An antibody at this site on the CARDB domain-containing protein faced a mixed chemical problem. The strands offered small aliphatic side chains, a glycine and a few aromatic rings, while the adjoining loops presented exposed backbone and charges of both signs. The binder had to cover nonpolar surface without leaving polar groups buried and unpaired.

Target sequence: MTVTGVQRAQTGGLHAVVVTIVNTGLDTASYAVQVDFTDTSGKAVDSAVVGVEGLPAGDKAQPIAFSRAPADQTLLPVVVKAVRF

Starting Fv: VH: QVQLKQSGPGLVQPGGSLSITCTVSGFSLAYFVVHWVRQSPGKGLEWLGVIEADGTTNYNTPFTSRLSINKDNSKSQVFFKMNSLQSNDTAIYYCARGGFQPIDPMNYWGQGTLVTVSA VL: DIQMTQSPVILSVSPGERVSFSCRASQSVGILLHWYQQRTNGSPRLLIKYATTLQSGIPSRFSGSGSGTDFTLSINSVESEDIADYYCQQSYSTTLTFGAGTKLELK

Computed backbone of the complex, before any changes:
């Protein structure tokens, strides 16, 4: 699983990042991904979980993680946990 | 088949307590958030609070002193308790599954529990 | 709290007509706006998520549009099974709020 790019969504001022989830397994599976939004010192300011239910083998999903941290603050997304279930 | 089944209706005296159990199936409480929402003629649909996958809770401000949401992931049960009920708490109470985070919409709802508070 | 204002209170239409429901937020909610249907004696049912995305299993005659403060739910050809109340709900704030609803009825 990867965080690929930062998208400026029409979010009303929320930070948003696209999380790309690829099912590289052989069966349909569900995924949950925790993303931390970190400040320039590396401190997590906010966290979000995104995911997909029932992703077919070989398919990808691109859910969007949001943060309510101030929009003018520079934040770097980091994937900190991912589960397949 | 995602389902949320709520314990049956309640009649509560003023000042009493309300307990509702929401039993879920078809998904794991370890990954999805569960919201509580009530519906009344006076206030319509009113969000009460959420319990997140990790057990973190957030309550609507007017209810923080008298509302408690807990869960037992192994039993697939979410427990709603509210104290100090008054007549304006008469409503249908719902549990609803959100997504992975509270910002996600409520895509599966319980059948509702009618709660009547009467003198 | 973010106030959600729905209009009109009641929509009366004939079968097959196009209908639109209005929802206005007291401040920008971006795309974090969701639409629900509630039939008499039923629980709410998610129709549209994130302003424009049709929920799985919902007929394609339903659509959503808007961002920021002004949102619209549309049914392009009303069917009798669409008689219900319709609610918008924002999730931008940590305190979630619903609109008061719009009742759809057939003439």
């Amino acid at each position: 699983m990867t965080v690929t790019g930062v998208q400026r969504a029409q979010t009303g001022g929320l930070h948003a990042v696209v999380v790309t989830i690829v099912n590289t397994g052989l069966d349909t599976a569900s995924y949950a991904v925790q993303v931390d939004f970190t400040d320039t010192s590396g401190k997590a300011v906010d966290s979000a979980v995104v995911g997909v239910e029932g992703l077919p083998a070989g398919d990808k999903a691109q859910p969007i993680a949001f943060s309510r941290a101030p929009a003018d603050q520079t934040l770097l997304p980091v994937v900190v946990k991912a589960v397949r279930f | 088949q995602v389902q949320l089944k709520q314990s049956g209706p309640g009649l509560v005296q003023p000042g009493g307590s309300l307990s509702i159990t929401c039993t879920v199936s078809g998904f794991s409480l370890a990954y999805f958030v569960v919201h509580w929402v009530r519906q009344s003629p006076g206030k319509g649909l009113e969000w009460l609070g959420v319990i997140e996958a990790d057990g973190t809770t957030n309550y609507n401000t007017p209810f923080t002193s008298r509302l408690s949401i807990n869960k037992d992931n192994s039993k697939s049960q979410v427990f709603f308790k509210m104290n100090s009920l008054q007549s304006n708490d008469t409503a249908i109470y719902y549990c609803a599954r959100g997504g992975f985070q509270p910002i996600d919409p409520m895509n599966y709802w319980g059948q509702g529990t009618l709660v009547t508070v009467s003198a | 709290d973010i106030q959600m204002t729905q209009s009109p209170v009641i929509l009366s239409v004939s079968p097959g007509e196009r209908v639109s429901f209005s929802c206005r937020a007291s401040q920008s909610v971006g795309i974090l706006l969701h639409w629900y249907q509630q039939r008499t004696n039923g629980s709410p049912r998610l129709l549209i998520k994130y302003a424009t995305t049709l929920q799985s299993g919902i007929p394609s005659r339903f659509s959503g549009s808007g961002s920021g403060t002004d949102f619209t739910l549309s049914i392009n050809s009303v069917e009798s099974e669409d008689i219900a109340d319709y609610y918008c709900q924002q999730s931008y704030s940590t305190t979630l709020t619903f609109g008061a609803g719009t009742k759809l009825e057939l003439k």

All structures and binding effects described here were computed, and none was measured in the laboratory. Numbering is sequential along each chain; binder residues are marked VH or VL, and unmarked residues belong to the target.

In the starting model, CDR-H3 lay against the strand running from Val49 to Val52, with CDR-H1 near Val83 and Phe85 and a salt bridge between VH Arg97 and Glu53. The VL loops met Leu14, Phe66 and Arg68. Each edit was made on the best design so far, the working design.

## Trial 1: VH Gly99

For the VH G99M variant, the predicted affinity improved. The glycine in CDR-H3 had made no steady contact with the target, whereas methionine reached Val52. A flexible, nonpolar side chain suited that valine, and burying a little more hydrophobic surface probably helped. The edit joined the working design.

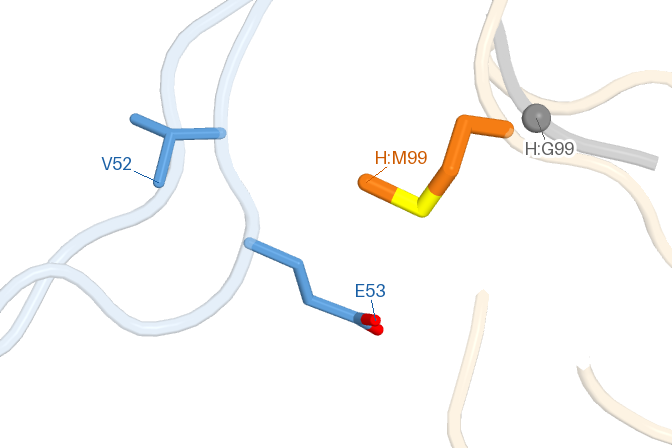
VH G99M beside Val52 and Glu53, with the old side chain gray, the new one orange and target residues blue. Here and below, any dashes link polar atoms that lie close in one sampled model; only those that persist from model to model count as bonds in the text.

## Trial 2: VH Phe100

The sequence containing VH F100W was predicted to bind much more loosely. The CDR-H3 phenylalanine had rested on Ala32, Val49, Val50 and Gly51, and tryptophan kept these neighbours while adding Val52. The contacts alone did not explain the loss, though the larger ring may have fitted this patch poorly. Phenylalanine stayed.

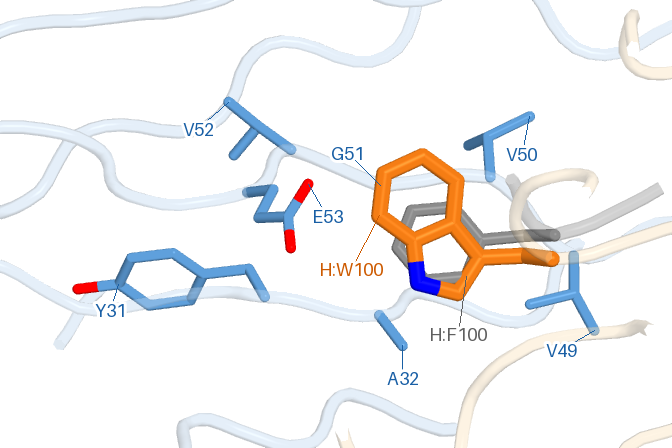
VH F100W with target Tyr31, Ala32 and the stretch from Val49 to Glu53.

## Trial 3: VL Gly30

Following VL G30Y, the binder was expected to hold the target more strongly. This CDR-L1 glycine had only grazed Gln10, Thr11 and Gly12. Tyrosine settled against Gly13 and Leu14, while VL Tyr92 lost its own contact with Leu14. A flat ring can lie close over a glycine, which plausibly made the exchange worthwhile. The edit was carried forward.

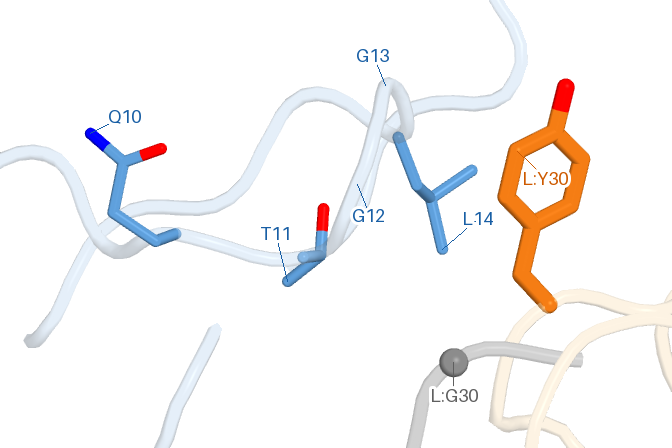
VL G30Y beside the target segment from Gln10 to Leu14.

## Trial 4: VH Thr56

The VH T56S variant looked neither better nor worse than the working design in predicted binding. Neither threonine nor serine at this CDR-H2 position engaged the target steadily, so the lost methyl group presumably had little to contribute. Threonine was retained.

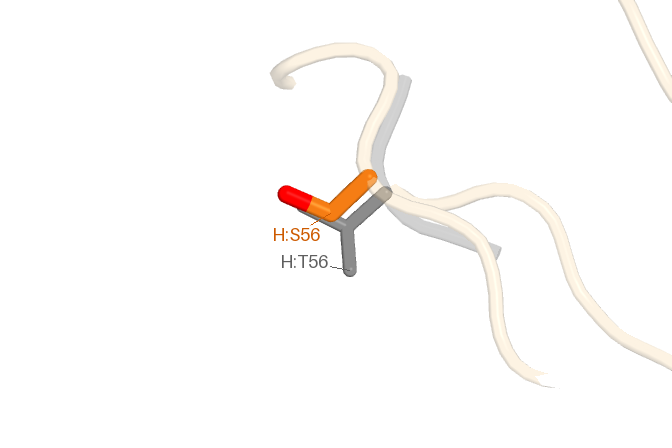
VH T56S, with no target residue near enough to be drawn.

## Trial 5: VL Ile31

With VL I31V, the working design was roughly matched as a predicted binder. Both branched side chains leaned on Phe66 from CDR-L1, suggesting that the extra carbon of isoleucine was dispensable. With nothing gained, isoleucine remained.

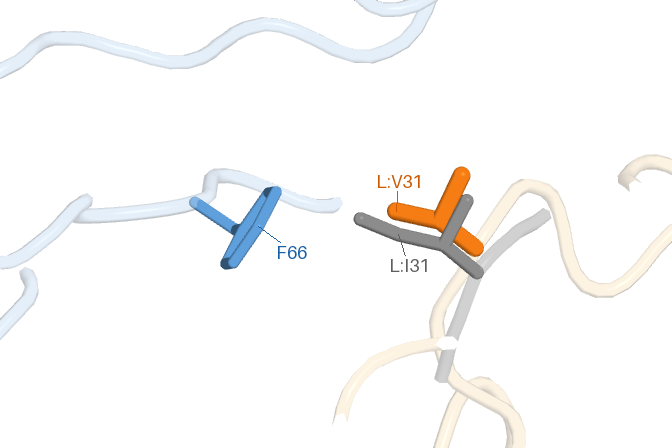
VL I31V next to Phe66.

## Trial 6: VH Tyr31

The VH Y31I edit was predicted to leave the binder less able to bind. The CDR-H1 tyrosine had spanned Val83 and Phe85, but isoleucine touched only Phe85. Hydrophobicity alone seemed insufficient without the reach of a ring, and the edit was dropped.

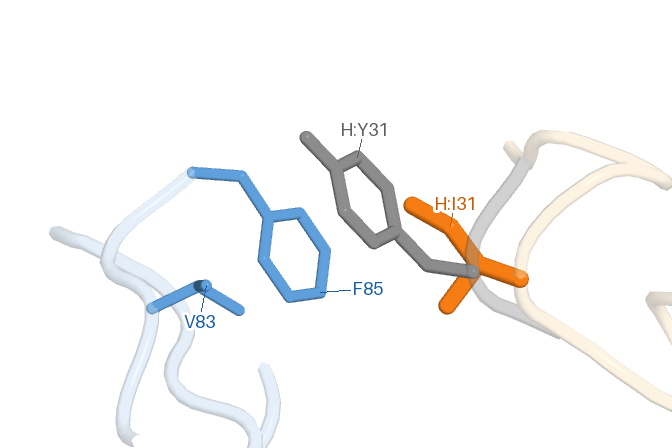
VH Y31I with Val83 and Phe85.

## Trial 7: VL Tyr92

For the VL Y92M variant, the computed affinity held about steady. The CDR-L3 tyrosine had lain against Arg68 and hydrogen-bonded to it through its own backbone. Methionine preserved both interactions and also reached Leu14, to no evident benefit. The ring appeared replaceable, but the working design kept it.

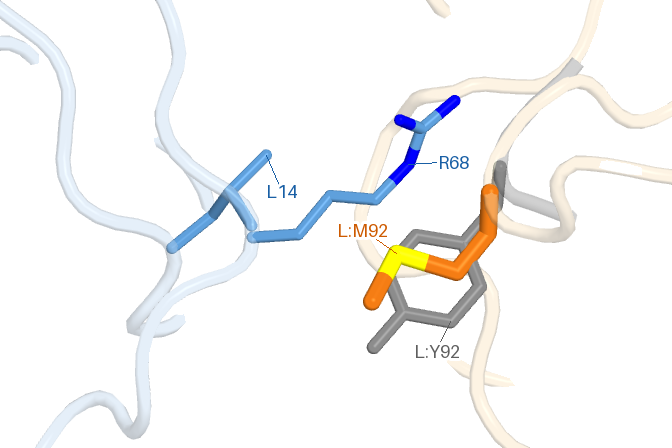
VL Y92M with Leu14 and Arg68.

## Trial 8: VH Tyr31

The sequence containing VH Y31F bound with essentially unchanged tightness in the prediction. Phenylalanine covered Val83 and Phe85 just as tyrosine had. Set beside the isoleucine result, this suggested that the ring did the work and the hydroxyl added little. Tyrosine stayed in place.

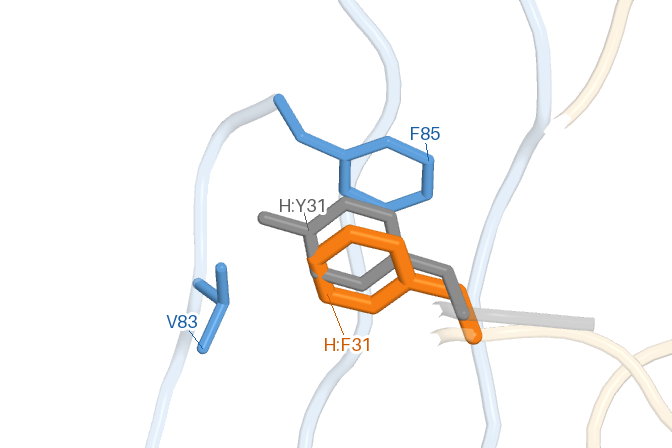
VH Y31F against Val83 and Phe85.

## Trial 9: VL Tyr92

Following VL Y92D, the binder was predicted to bind about as strongly as before. Aspartate kept the backbone hydrogen bond to Arg68 and replaced tyrosine's packing with a salt bridge, while VL Leu32 lost touch with Phe66. The lost packing and the cost of desolvating the charges may have offset the ion pair. The edit was not adopted.

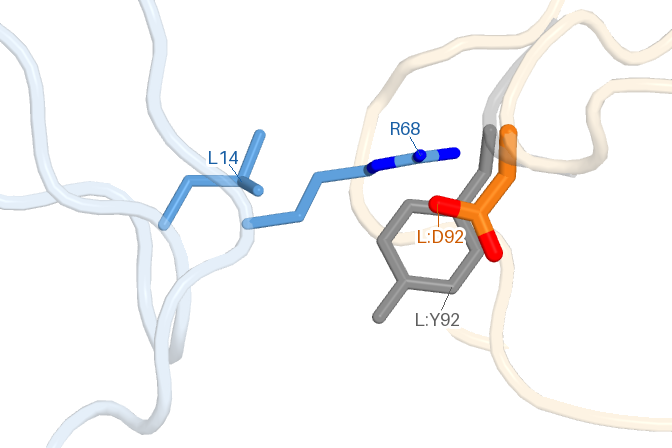
VL Y92D near Leu14 and Arg68.

## Trial 10: VH Gln101

The VH Q101D variant looked like a better binder than the working design in the model. The CDR-H3 glutamine had lain along Ala48 and Val49 and hydrogen-bonded to the Val49 backbone. Aspartate kept only the hydrogen bond, and neighbouring VH Phe100 traded its contact with Val50 for one with Val52.

A short carboxylate is a good acceptor for a backbone NH, so the bond may have strengthened, although the shift of the ring could also have contributed. Aspartate entered the working design.

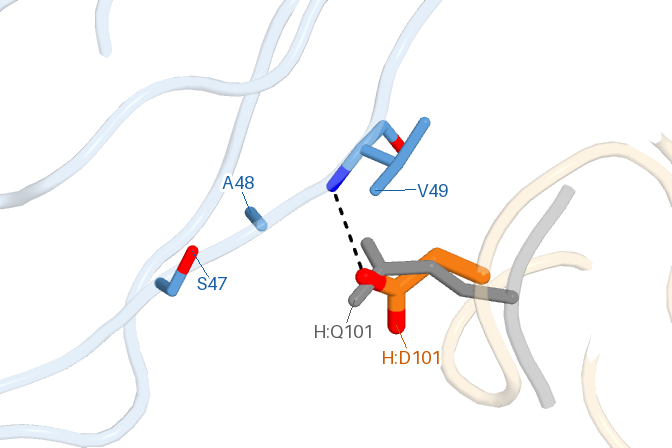
VH Q101D alongside Ser47, Ala48 and Val49.

## Trial 11: VL Tyr30

Against VL Y30M, the working design remained the better predicted binder. Methionine met Gly13 and Leu14 as tyrosine had, although VL Tyr92 no longer rested on Arg68. A flexible chain perhaps covered the loop less well than a rigid ring. Tyrosine was kept.

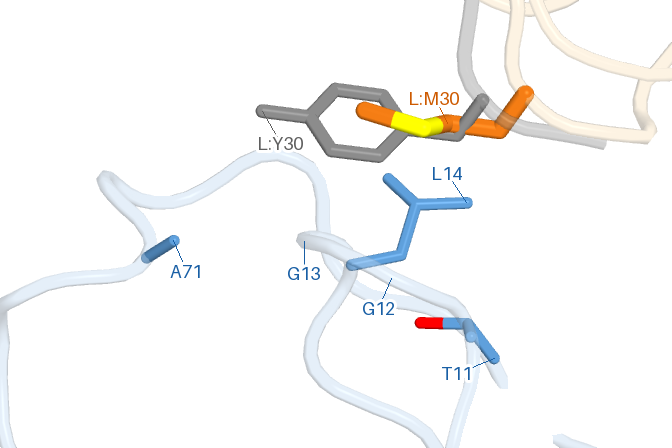
VL Y30M with Thr11, Gly12, Gly13, Leu14 and Ala71.

## Trial 12: VL Tyr30

The VL Y30W edit was expected to leave the binder far less able to bind. Tryptophan abandoned Gly13 and Leu14 for Gln10, Thr11, Ile64 and Phe66, and hydrogen-bonded to the Gln10 backbone. VL Ile31 and VL Tyr50 lost Phe66, and VL Leu32 lost Leu14, while VH Ile103 gained Phe66 and VL Thr94 gained Arg68.

The bulky indole seemed to win its contacts by displacing its neighbours, and the edit was discarded.

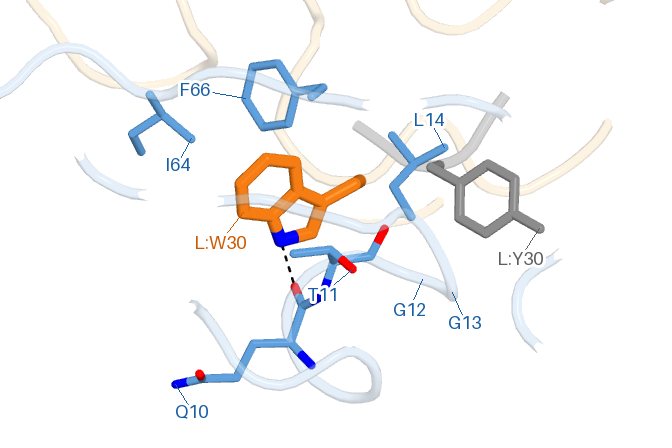
VL Y30W with the segment from Gln10 to Leu14, Ile64 and Phe66.

## Trial 13: VH Phe100

For the VH F100I variant, the predicted affinity declined sharply. Phenylalanine had by then been lying across Ala32, Val49, Gly51, Val52 and Phe85. The isoleucine variant could not be placed reliably, so its contacts were unknown. Since tryptophan had also fared badly, the patch seemed to need both the flatness and the size of a phenyl ring. Phenylalanine was retained.

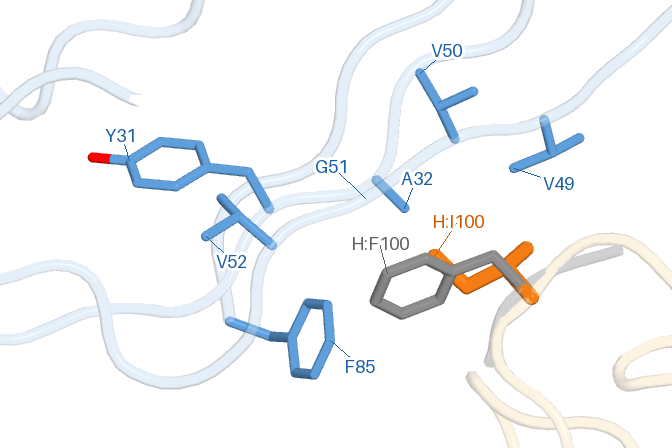
VH F100I with target Tyr31, Ala32, Val49 to Val52, and Phe85.

## Trial 14: VH Phe32

The sequence containing VH F32R was modelled as binding far more loosely. The CDR-H1 phenylalanine had packed against Glu53 and Phe85. Arginine formed a salt bridge with Glu53 but gave up Phe85, and VH Phe100 also left Phe85 while gaining Val50. Glu53 already had a partner in VH Arg97, so another positive charge was probably poor compensation for uncovering an aromatic ring. The edit was set aside.

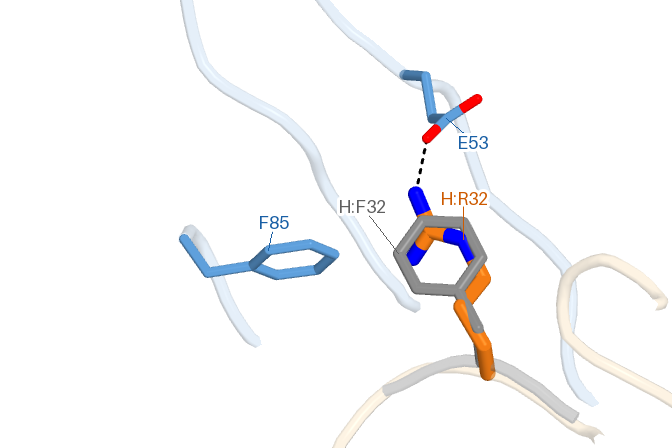
VH F32R with Glu53 and Phe85.

## Trial 15: VH Asp101

Following VH D101N, the binder was predicted to bind more weakly. Asparagine only brushed Ala48 and Val49, and the hydrogen bond to the Val49 backbone was gone. The two side chains are almost the same size, so shortness alone was unlikely to explain the advantage of aspartate; its carboxylate seemed to matter. Aspartate stayed.

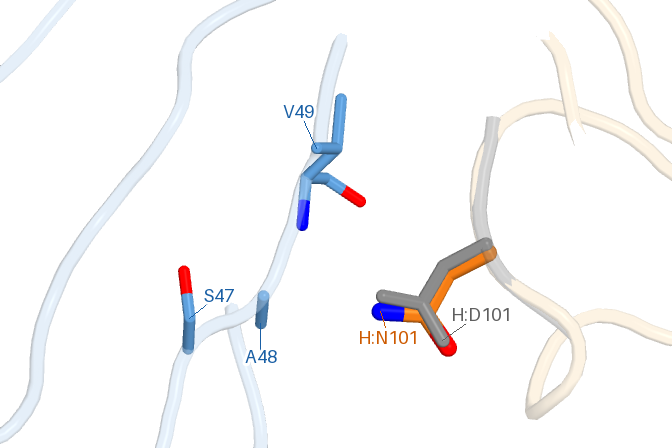
VH D101N beside Ser47, Ala48 and Val49.

## Trial 16: VH Asp101

The VH D101F variant looked like a far worse binder than the working design in the prediction. Phenylalanine packed against Ala48 and Val49 but could not replace aspartate's hydrogen bond, and VH Ile103 lost contact with Arg68. The ring may have covered a backbone polar group without satisfying it. The working design was unchanged.

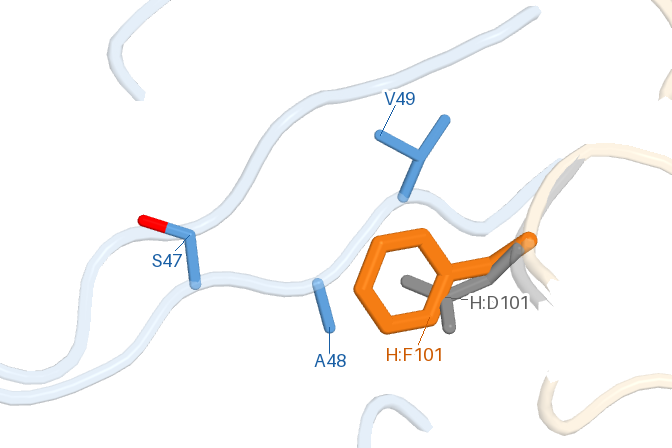
VH D101F next to Ser47, Ala48 and Val49.

## What the target asked for

The best design overall carried VH G99M, VL G30Y and VH Q101D. It was predicted to bind far better than the start, and its interface was modelled with confidence.

Final Fv: VH: QVQLKQSGPGLVQPGGSLSITCTVSGFSLAYFVVHWVRQSPGKGLEWLGVIEADGTTNYNTPFTSRLSINKDNSKSQVFFKMNSLQSNDTAIYYCARGMFDPIDPMNYWGQGTLVTVSA VL: DIQMTQSPVILSVSPGERVSFSCRASQSVYILLHWYQQRTNGSPRLLIKYATTLQSGIPSRFSGSGSGTDFTLSINSVESEDIADYYCQQSYSTTLTFGAGTKLELK

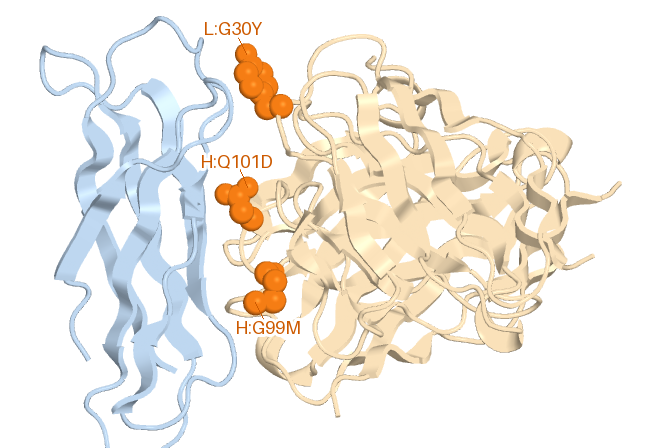
The final complex, with the target pale blue, the binder pale orange and side chains that differ from the start as orange spheres.

The predictions favored well-fitted rings: phenylalanine at VH 100 over Gly51 and its neighbours, phenylalanine at VH 32 against Phe85, tyrosine or phenylalanine at VH 31 across Val83 and Phe85, and tyrosine at VL 30 on Gly13 and Leu14. They preferred aspartate at VH 101, bonded to the Val49 backbone. Methionine also beat glycine at VH 99, although its Val52 contact was not evident in the final model.

Around these, VH Arg97 paired with Glu53, and VL Ile31, VL Leu32 and VL Tyr50 covered Phe66. Arg68 was held by VH Ile103 and the backbones of VL Ser91 and VL Tyr92. The side chain at VL 92 was forgiving, and conservative trims at VL 31 and VH 56 made little difference.

The predictions argued against enlarging VH 100 or VL 30 to tryptophan, replacing the favored rings with nonaromatic chains, trading the packing on Phe85 for a salt bridge, or giving up the hydrogen bond to Val49. On this surface, the fit of each side chain appeared to matter more than how much it touched.